Q: The target is a DUF7344 domain-containing protein from Halorussus, possibly just one domain of it: MADHSTEPPTDDSARVDAVFGAVSNPRRRYALYYLSDRGATDVETLSTVVAGWARTRADPSAVVTPEDREDVRVSLHHTHLPRLEREGFVRYDRETGEVELAEMPDLLETVLTRSLDQRRRETGPGSRRSSDWHDSKTDDAP

The starting design is a 69-residue minibinder: NEQIRILTRLLPRLERAYVEAVRAGNPMLTPLSGTALALAARDREYAMRAERERRRREEEERRRRRGRR

Modelled complex:
């Protein structure tokens, strides 16, 4: 029964998916915890903190090795920070290594409360009325 | 214990988000908020367990030093 046009707004559904994606990976989650407290850092510091938190949790007696830290750094640089930036959680300057919490400073609270408040563009009265009955925005959903 | 401090400050925010989602009856935000809350609480519990193990190891080492006396 996909005849329901009352499904959540596309923006709301995309925000929900973004938050699930952000917190589903422990390295991204730890990065966001740290940033929610500090606001900004560099990727070297972030890699050290995240590696320490992930390693200690998996094995409380473990010592973080240079290879553990480098593995985290590579994944943050190539995968996690770009993903978080694409979703609007951070800004990552690949040339300087600077990472900062973006306009969504609170980890989940921003997505759940402020993003809904700041989300745009379905409050226009009539922008999604009769003329938009068919799957508007299906072209933008890869 | 920096992780413990950060998560202790974060948990009330996540609880508030969950309560708001439930109050609004939002079927997508409610499970999201609940999952985020559960993950943060679990991460804090793991950090607390690691801290307790560290303290226990330090205390055991001190007893060994005194026991040689």

Where do they meet?

A: The binder's first helix lies against the target's Tyr33, Tyr34, Asp37 and Trp53. Its second runs from the target's hydrophobic Val16, Val19 and Phe20, past Arg29, to Arg57 and Pro60. All structures and binding effects here are computed estimates that only experiments could confirm.

Q: Every swap I name is in the binder. Its Gln3 rests on the target's Trp53, and its Leu32 on Val19 and Phe20. After Gln3Thr/Leu32Met, does predicted binding go down?

A: Yes, it goes down, and no reliable pose emerges. Flexible methionine may fit that hydrophobic patch less snugly, though either swap could be responsible.

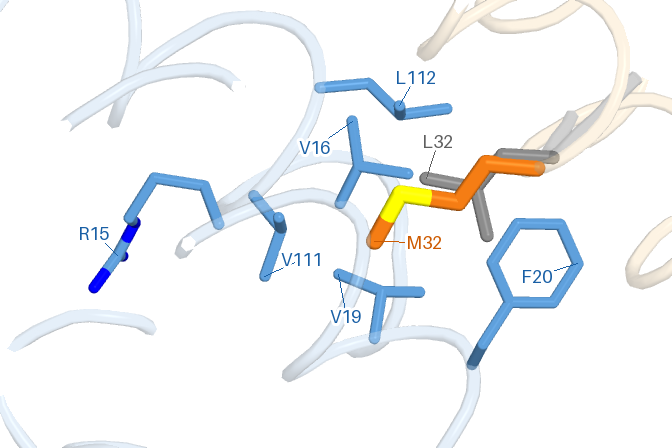
Leu32Met is overlaid on the earlier pose near Val19 and Phe20, with the old side chain gray, the new one orange and target residues blue. Dashes in these pictures mark polar contacts in a single prediction; the text goes by what most predictions agree on, which may be fewer bonds.

Q: The binder's Leu39 touches the target's Val23 and Arg29, Asp43 bonds with Arg29 and Tyr33, and Glu53 meets Pro60. With Gln3Met/Leu39Phe/Asp43Asn/Glu53Trp, would binding strengthen?

A: No, it is predicted to weaken, with the placement uncertain. Neutral asparagine cannot keep the salt bridge to the target's Arg29, one plausible cost among several.

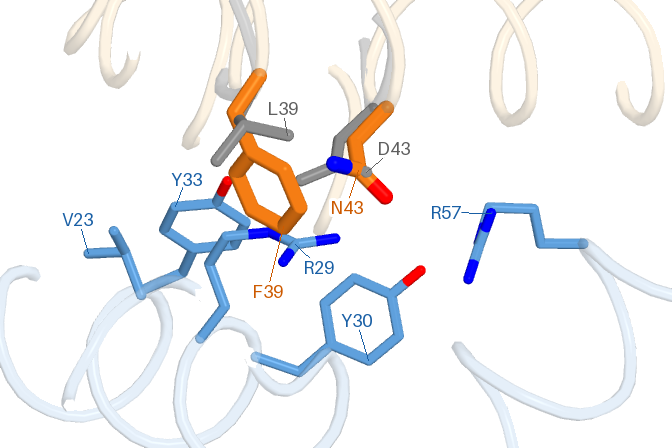
Leu39Phe/Asp43Asn is overlaid near the target's Val23, Arg29 and Tyr33.

Q: Ile6 nestles among the target's Tyr33, Tyr34, Asp37 and Trp53. Should I worry about Ile6Lys/Leu32Met?

A: Yes, binding is predicted to worsen, with no dependable pose. Lysine probably suits that largely aromatic cluster poorly. The starting sequence remains the working design.

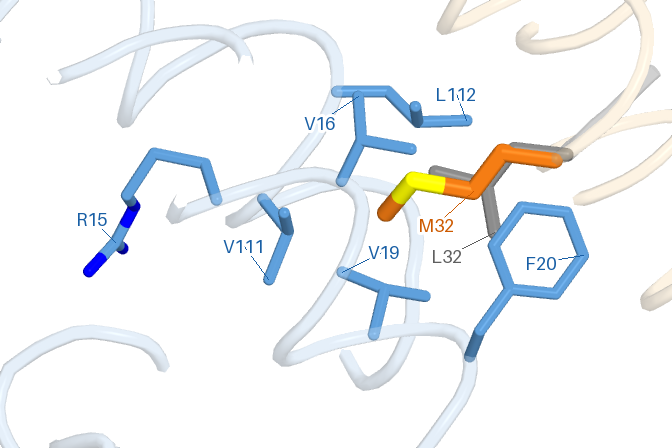
Leu32Met is overlaid beside the target's Val16, Val19 and Phe20.

Q: Met28 contacts the target's Pro8, Ser13 and Val16, and Thr35 contacts Phe20. Does Met28Glu/Thr35Arg lower predicted binding?

A: No, it rises instead, and this becomes the working design. The pose shifts, with Glu28 against the target's Val16 and Arg35 against Phe20. Long charged side chains can pack with their stems while their tips reach water, which may help here.

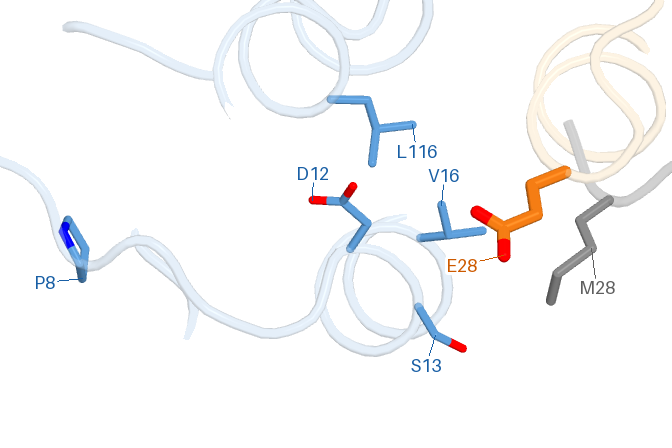
Met28Glu appears with the target's Pro8, Ser13 and Val16.

Q: Leu10 leans on the target's Tyr33, which Ala40 only grazes. Would Leu10Ile/Ala40Arg bind more strongly?

A: No, predicted binding falls sharply, and the pose is unresolved. Isoleucine's different branching or arginine's bulk might disturb packing around that tyrosine.

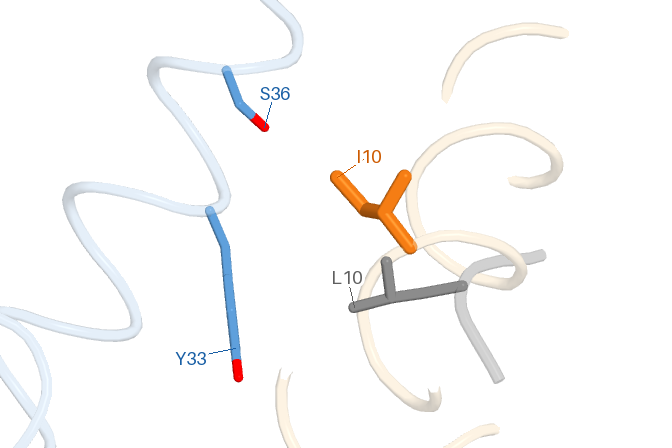
Leu10Ile appears with the target's Tyr33 and Ser36.

Q: Ile6 and Leu10 both touch the target's Tyr33. Might Ile6Gly/Leu10Phe wreck binding?

A: Yes, it is predicted to be much worse, without a trustworthy pose. Glycine removes a packing side chain and tends to loosen helices, and phenylalanine may not compensate.

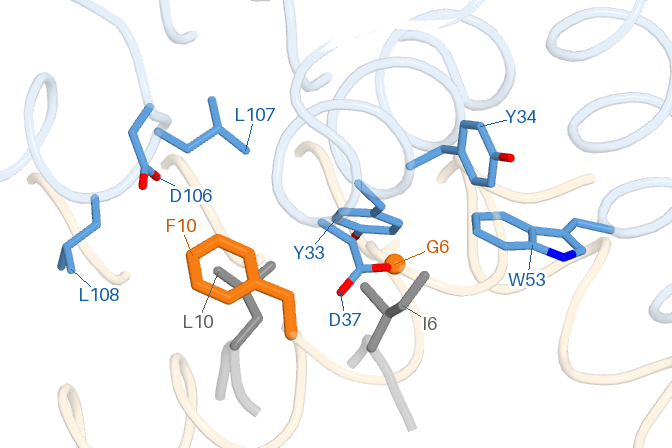
Ile6Gly/Leu10Phe is overlaid near the target's Tyr33, Tyr34 and Trp53.

Q: Gln3 still touches the target's Trp53, while Leu29 has no regular partner. After Gln3Met/Leu29Glu, does predicted binding drop?

A: Yes, steeply, and the placement is unclear. The known contacts don't explain it.

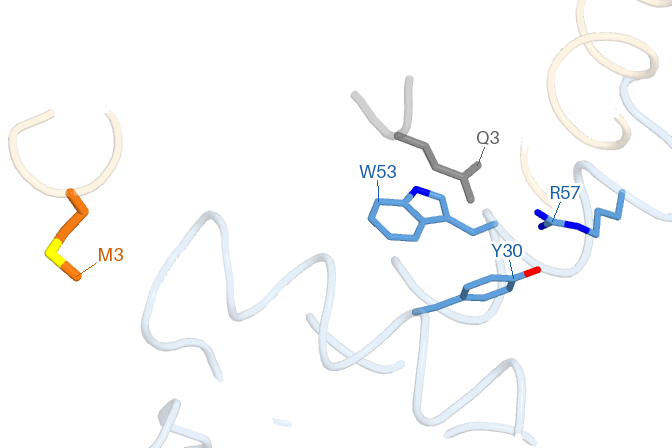
Gln3Met is overlaid near the target's Tyr30, Trp53 and Arg57.

Q: At the positions beside the target's Trp53 and Tyr33, would Gln3Ile/Ala40Arg strengthen binding?

A: No, it is expected to weaken greatly, with no settled pose. Both variants carrying Ala40Arg fare badly, suggesting crowding, although it never appears alone.

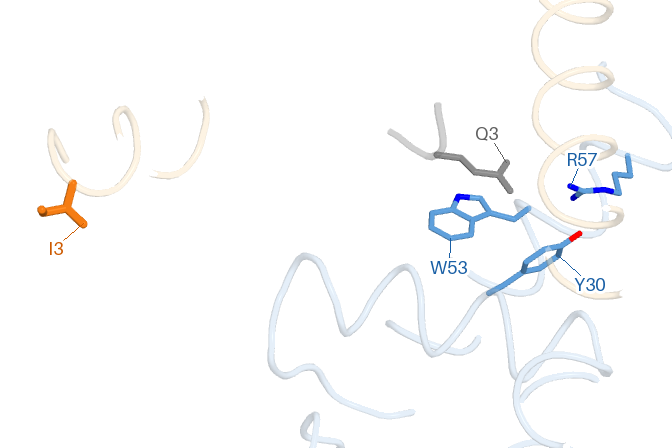
Gln3Ile is overlaid beside the target's Tyr30 and Trp53.

Q: The binder's Arg13 and Arg16 make no consistent target contact. Is Arg13Ile/Arg16His anything to worry about?

A: Yes, predicted binding is far worse and the pose uncertain. Losing positive charge near the target's acidic Asp106 might matter.

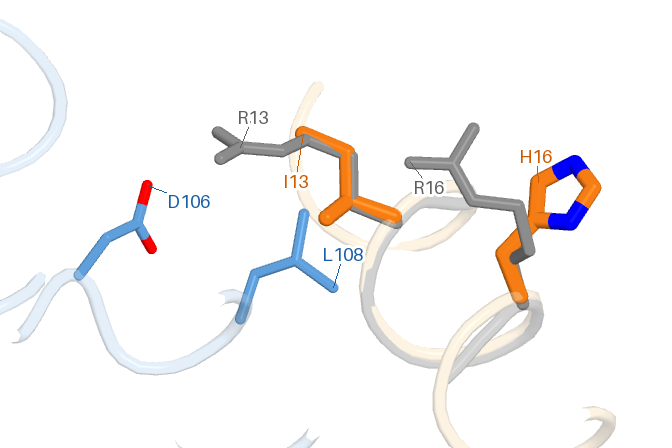
Arg13Ile/Arg16His is overlaid near the target's Asp106 and Leu108.

Q: Glu20 lacks a steady partner, and Glu28 touches the target's Val16. Does Glu20Tyr/Glu28Trp reduce predicted binding?

A: Yes, heavily, leaving no reliable placement. Two large rings replace two acids, so bulk or lost charge could be the cause.

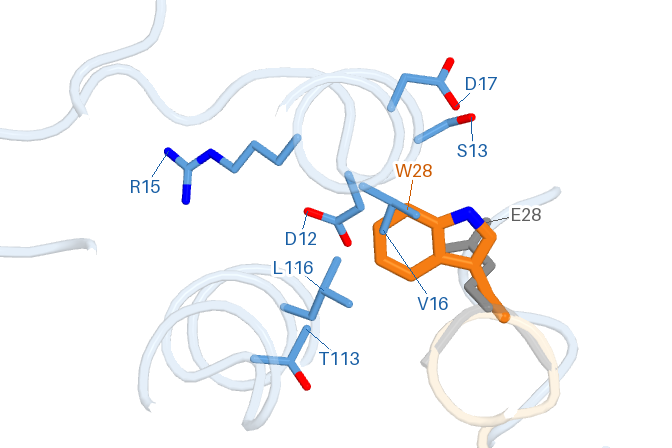
Glu28Trp is overlaid near the target's Asp12, Ser13 and Val16.

Q: Ile6 sits in the target's aromatic cluster, and Pro27 in a binder loop without lasting target contact. Would Ile6Val/Pro27Val bind better?

A: No, modelled binding is far weaker, with no clear pose. Valine may underfill the cluster, or losing proline may relax the turn between the helices.

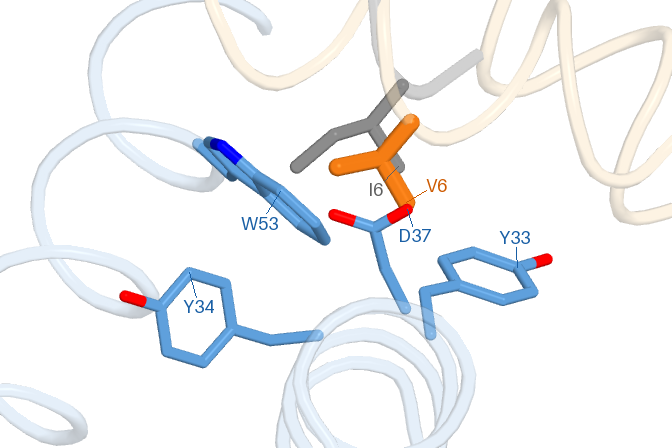
Ile6Val appears with the target's Tyr33, Tyr34, Asp37 and Trp53.

Q: Neither Leu14 nor Glu20 holds a steady target contact. Should Leu14Met/Glu20Asp concern me?

A: Yes, predicted binding suffers badly and the pose is undetermined. The contacts offer no explanation for such mild swaps.

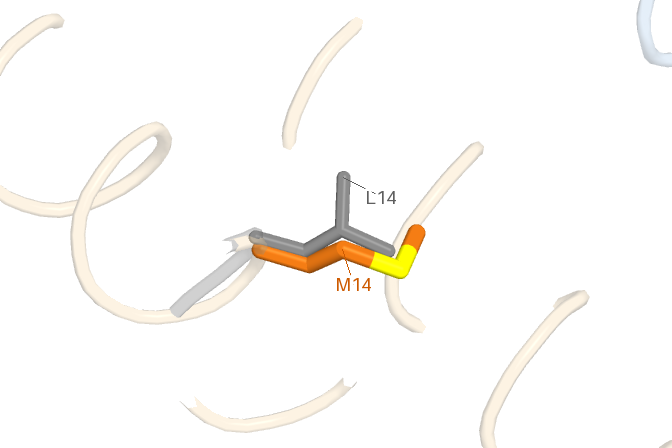
Leu14Met is overlaid on the earlier pose, with no target residue close enough to draw.

Q: Gln3 meets the target's Trp53, and Leu32 now touches Val19, Phe20 and Val111. After Gln3Arg/Leu32Ala, is predicted binding lower?

A: Yes, much lower, with no convincing pose. Alanine probably leaves that hydrophobic patch uncovered, though arginine may contribute.

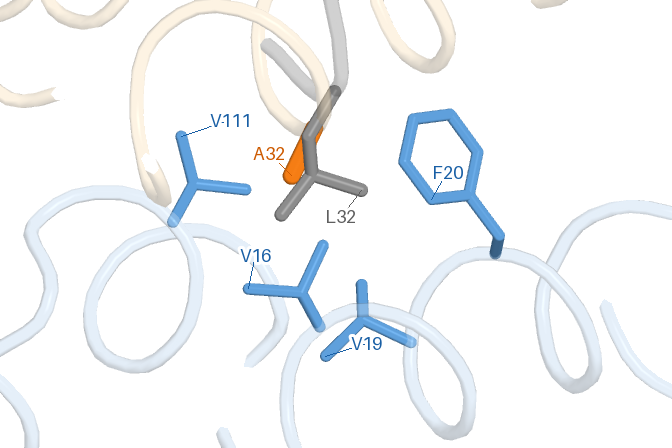
Leu32Ala is overlaid near the target's Val19, Phe20 and Val111.

Q: Glu2 pairs with the target's Arg38 but lies near Asp37, and Glu53 brushes Pro60. Would Glu2Lys/Glu53Val strengthen binding?

A: No, it is predicted to weaken severely, and the placement is doubtful. Lysine could attract the target's Asp37, but would trade the Arg38 salt bridge for repulsion.

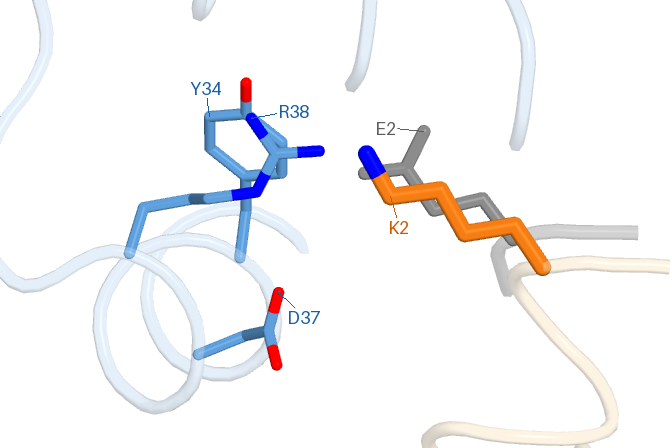
Glu2Lys is overlaid near the target's Asp37 and Arg38.

Q: Gln3 touches the target's Trp53, Tyr46 lies on its Arg57, Ala47 skims Thr56, and Glu61 has no steady partner. Could Gln3Pro/Tyr46Asp/Ala47Phe/Glu61Arg wreck binding?

A: No, it is predicted to enhance it, giving a new working design with a shifted pose. Pro3 keeps the contact with the target's Trp53, Asp46 forms a salt bridge with its Arg57, and Phe47 packs against its Tyr30, Trp53 and Arg57. Arg61 stays unpartnered. The binder's Arg5 and Arg57 also gain salt bridges to the target's Asp37 and Asp59, respectively. Aromatic packing and charge pairing probably help, but no single swap can be credited.

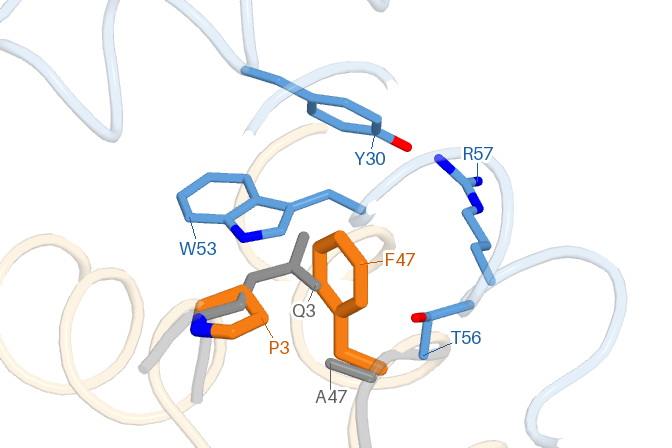
Ala47Phe/Gln3Pro appears with the target's Tyr30, Trp53 and Arg57.

Q: Glu2 still pairs with the target's Arg38, and Glu28 now rests on Ser13. Does Glu2Tyr/Glu28Asp bring predicted binding down?

A: Yes, a long way, with no firm pose. As with lysine, position 2 loses its acid, and the shorter Asp28 may also reach less well.

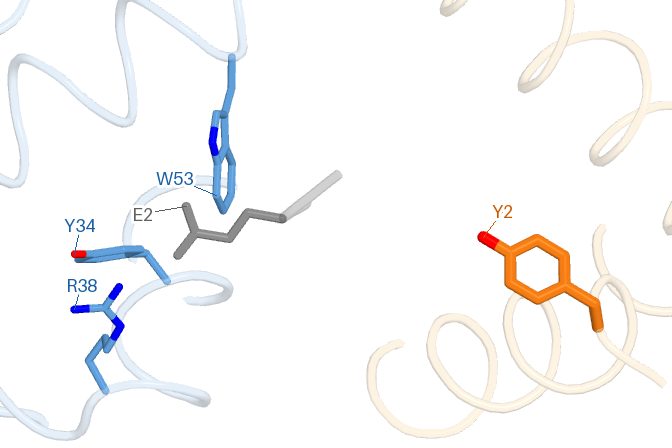
Glu2Tyr is overlaid near the target's Tyr34, Arg38 and Trp53.

Q: Leu29 lightly touches the target's Val16, Val111 and Ser115, while Phe47 meets Tyr30, Trp53 and Arg57. Would Leu29Tyr/Phe47Met bind more tightly?

A: No, predicted binding is much weaker and the pose unreliable. Methionine lacks a flat ring for those aromatic neighbors, and tyrosine may be too bulky at 29.

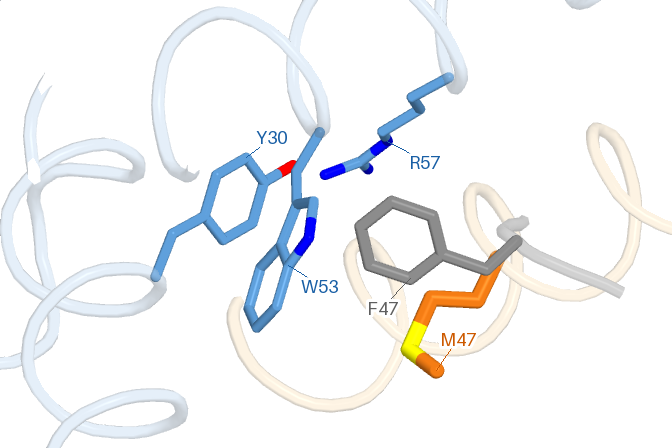
Phe47Met is overlaid near the target's Tyr30, Trp53 and Arg57.

Q: Ala36 has no steady target contact, and Arg42 just reaches the target's Arg57. Should I be wary of Ala36Ile/Arg42Gln?

A: No, binding is predicted to improve, and both swaps join the working design. Ile36 lightly touches the target's Val19 and Val23, and Gln42 has no regular partner. A little hydrophobic contact or relief of repulsion between arginines could explain it.

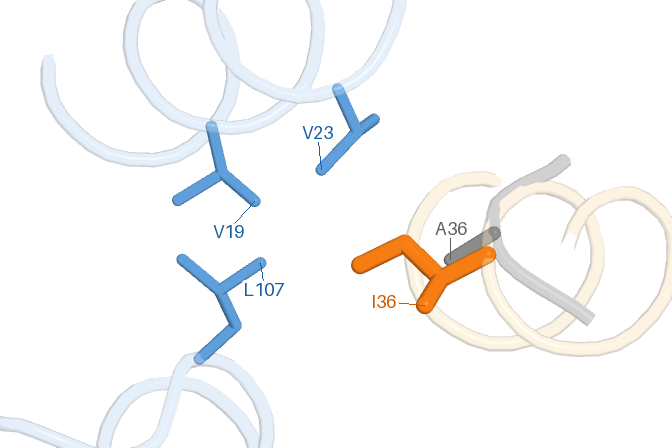
Ala36Ile appears with the target's Val19, Val23 and Leu107.

Q: The binder's Arg9 pairs with the target's Asp37, Ala24 rests on Arg119, and Asp46 pairs with the target's Arg57. The binder's own Arg57 bonds to Asp59 and Ser61. After Arg9Gln/Ala24Glu/Asp46Asn/Arg57Tyr, does predicted binding fall?

A: Yes, substantially, and the pose shifts. Gln9 and Tyr57 lose steady contact, Asn46 touches the target's Arg57 without a salt bridge, and Glu24 only grazes its Leu116 and Arg119. The binder's Glu28, Phe47 and Ala50 also come away from the target's Ser13, Arg57 and Pro60, respectively. The lost charge pairs probably helped hold the binder in place.

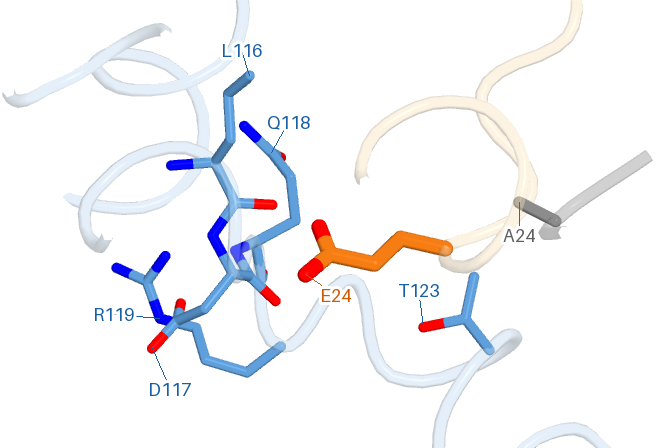
Ala24Glu appears near the target's Leu116 and Arg119, with the old binder laid onto the new pose.

Q: Which design comes out best?

A: The one carrying Gln3Pro/Met28Glu/Thr35Arg/Ala36Ile/Arg42Gln/Tyr46Asp/Ala47Phe/Glu61Arg. It is predicted to bind far better than the start, with a confidently modelled interface: NEPIRILTRLLPRLERAYVEAVRAGNPELTPLSGRILALAAQDREDFMRAERERRRREEERRRRRRGRR

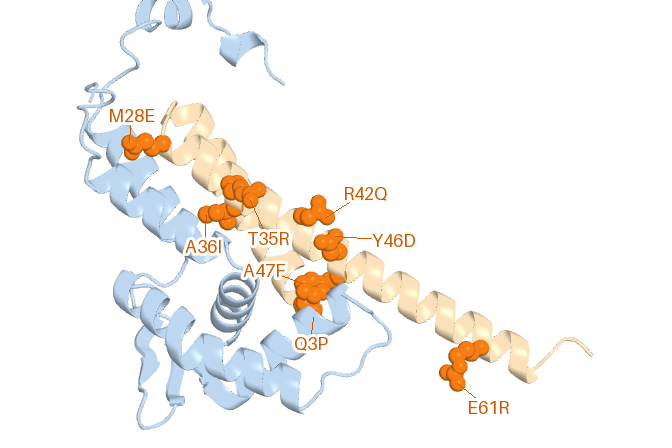
The final complex shows the target in pale blue, the binder in pale orange and the changed side chains as orange spheres.

Q: What does this target want from a binder?

A: The predictions favor well-fitted hydrophobic side chains: binder Ile6, Leu7 and Leu10 on the target's Tyr33, Pro3 and Phe47 at its Trp53, and Leu32 over its Val16, Val19 and Phe20.

They also favor complementary charges. Binder acids at 2, 43 and 46 meet the target's Arg38, Arg29 and Arg57, and binder arginines at 5, 9 and 57 meet its Asp37 and Asp59. Some initially idle positions also engage in the final model, with binder Arg13 pairing with the target's Asp106 and Glu109, Leu14 touching Leu108, and Glu20 pairing with Arg119.

Since the swaps all come in groups, the lessons for single positions are inferences. The predictions argue against shrinking or reshaping binder positions 6, 10, 32 and 47, placing arginine at 40, and neutralizing or reversing the paired charges.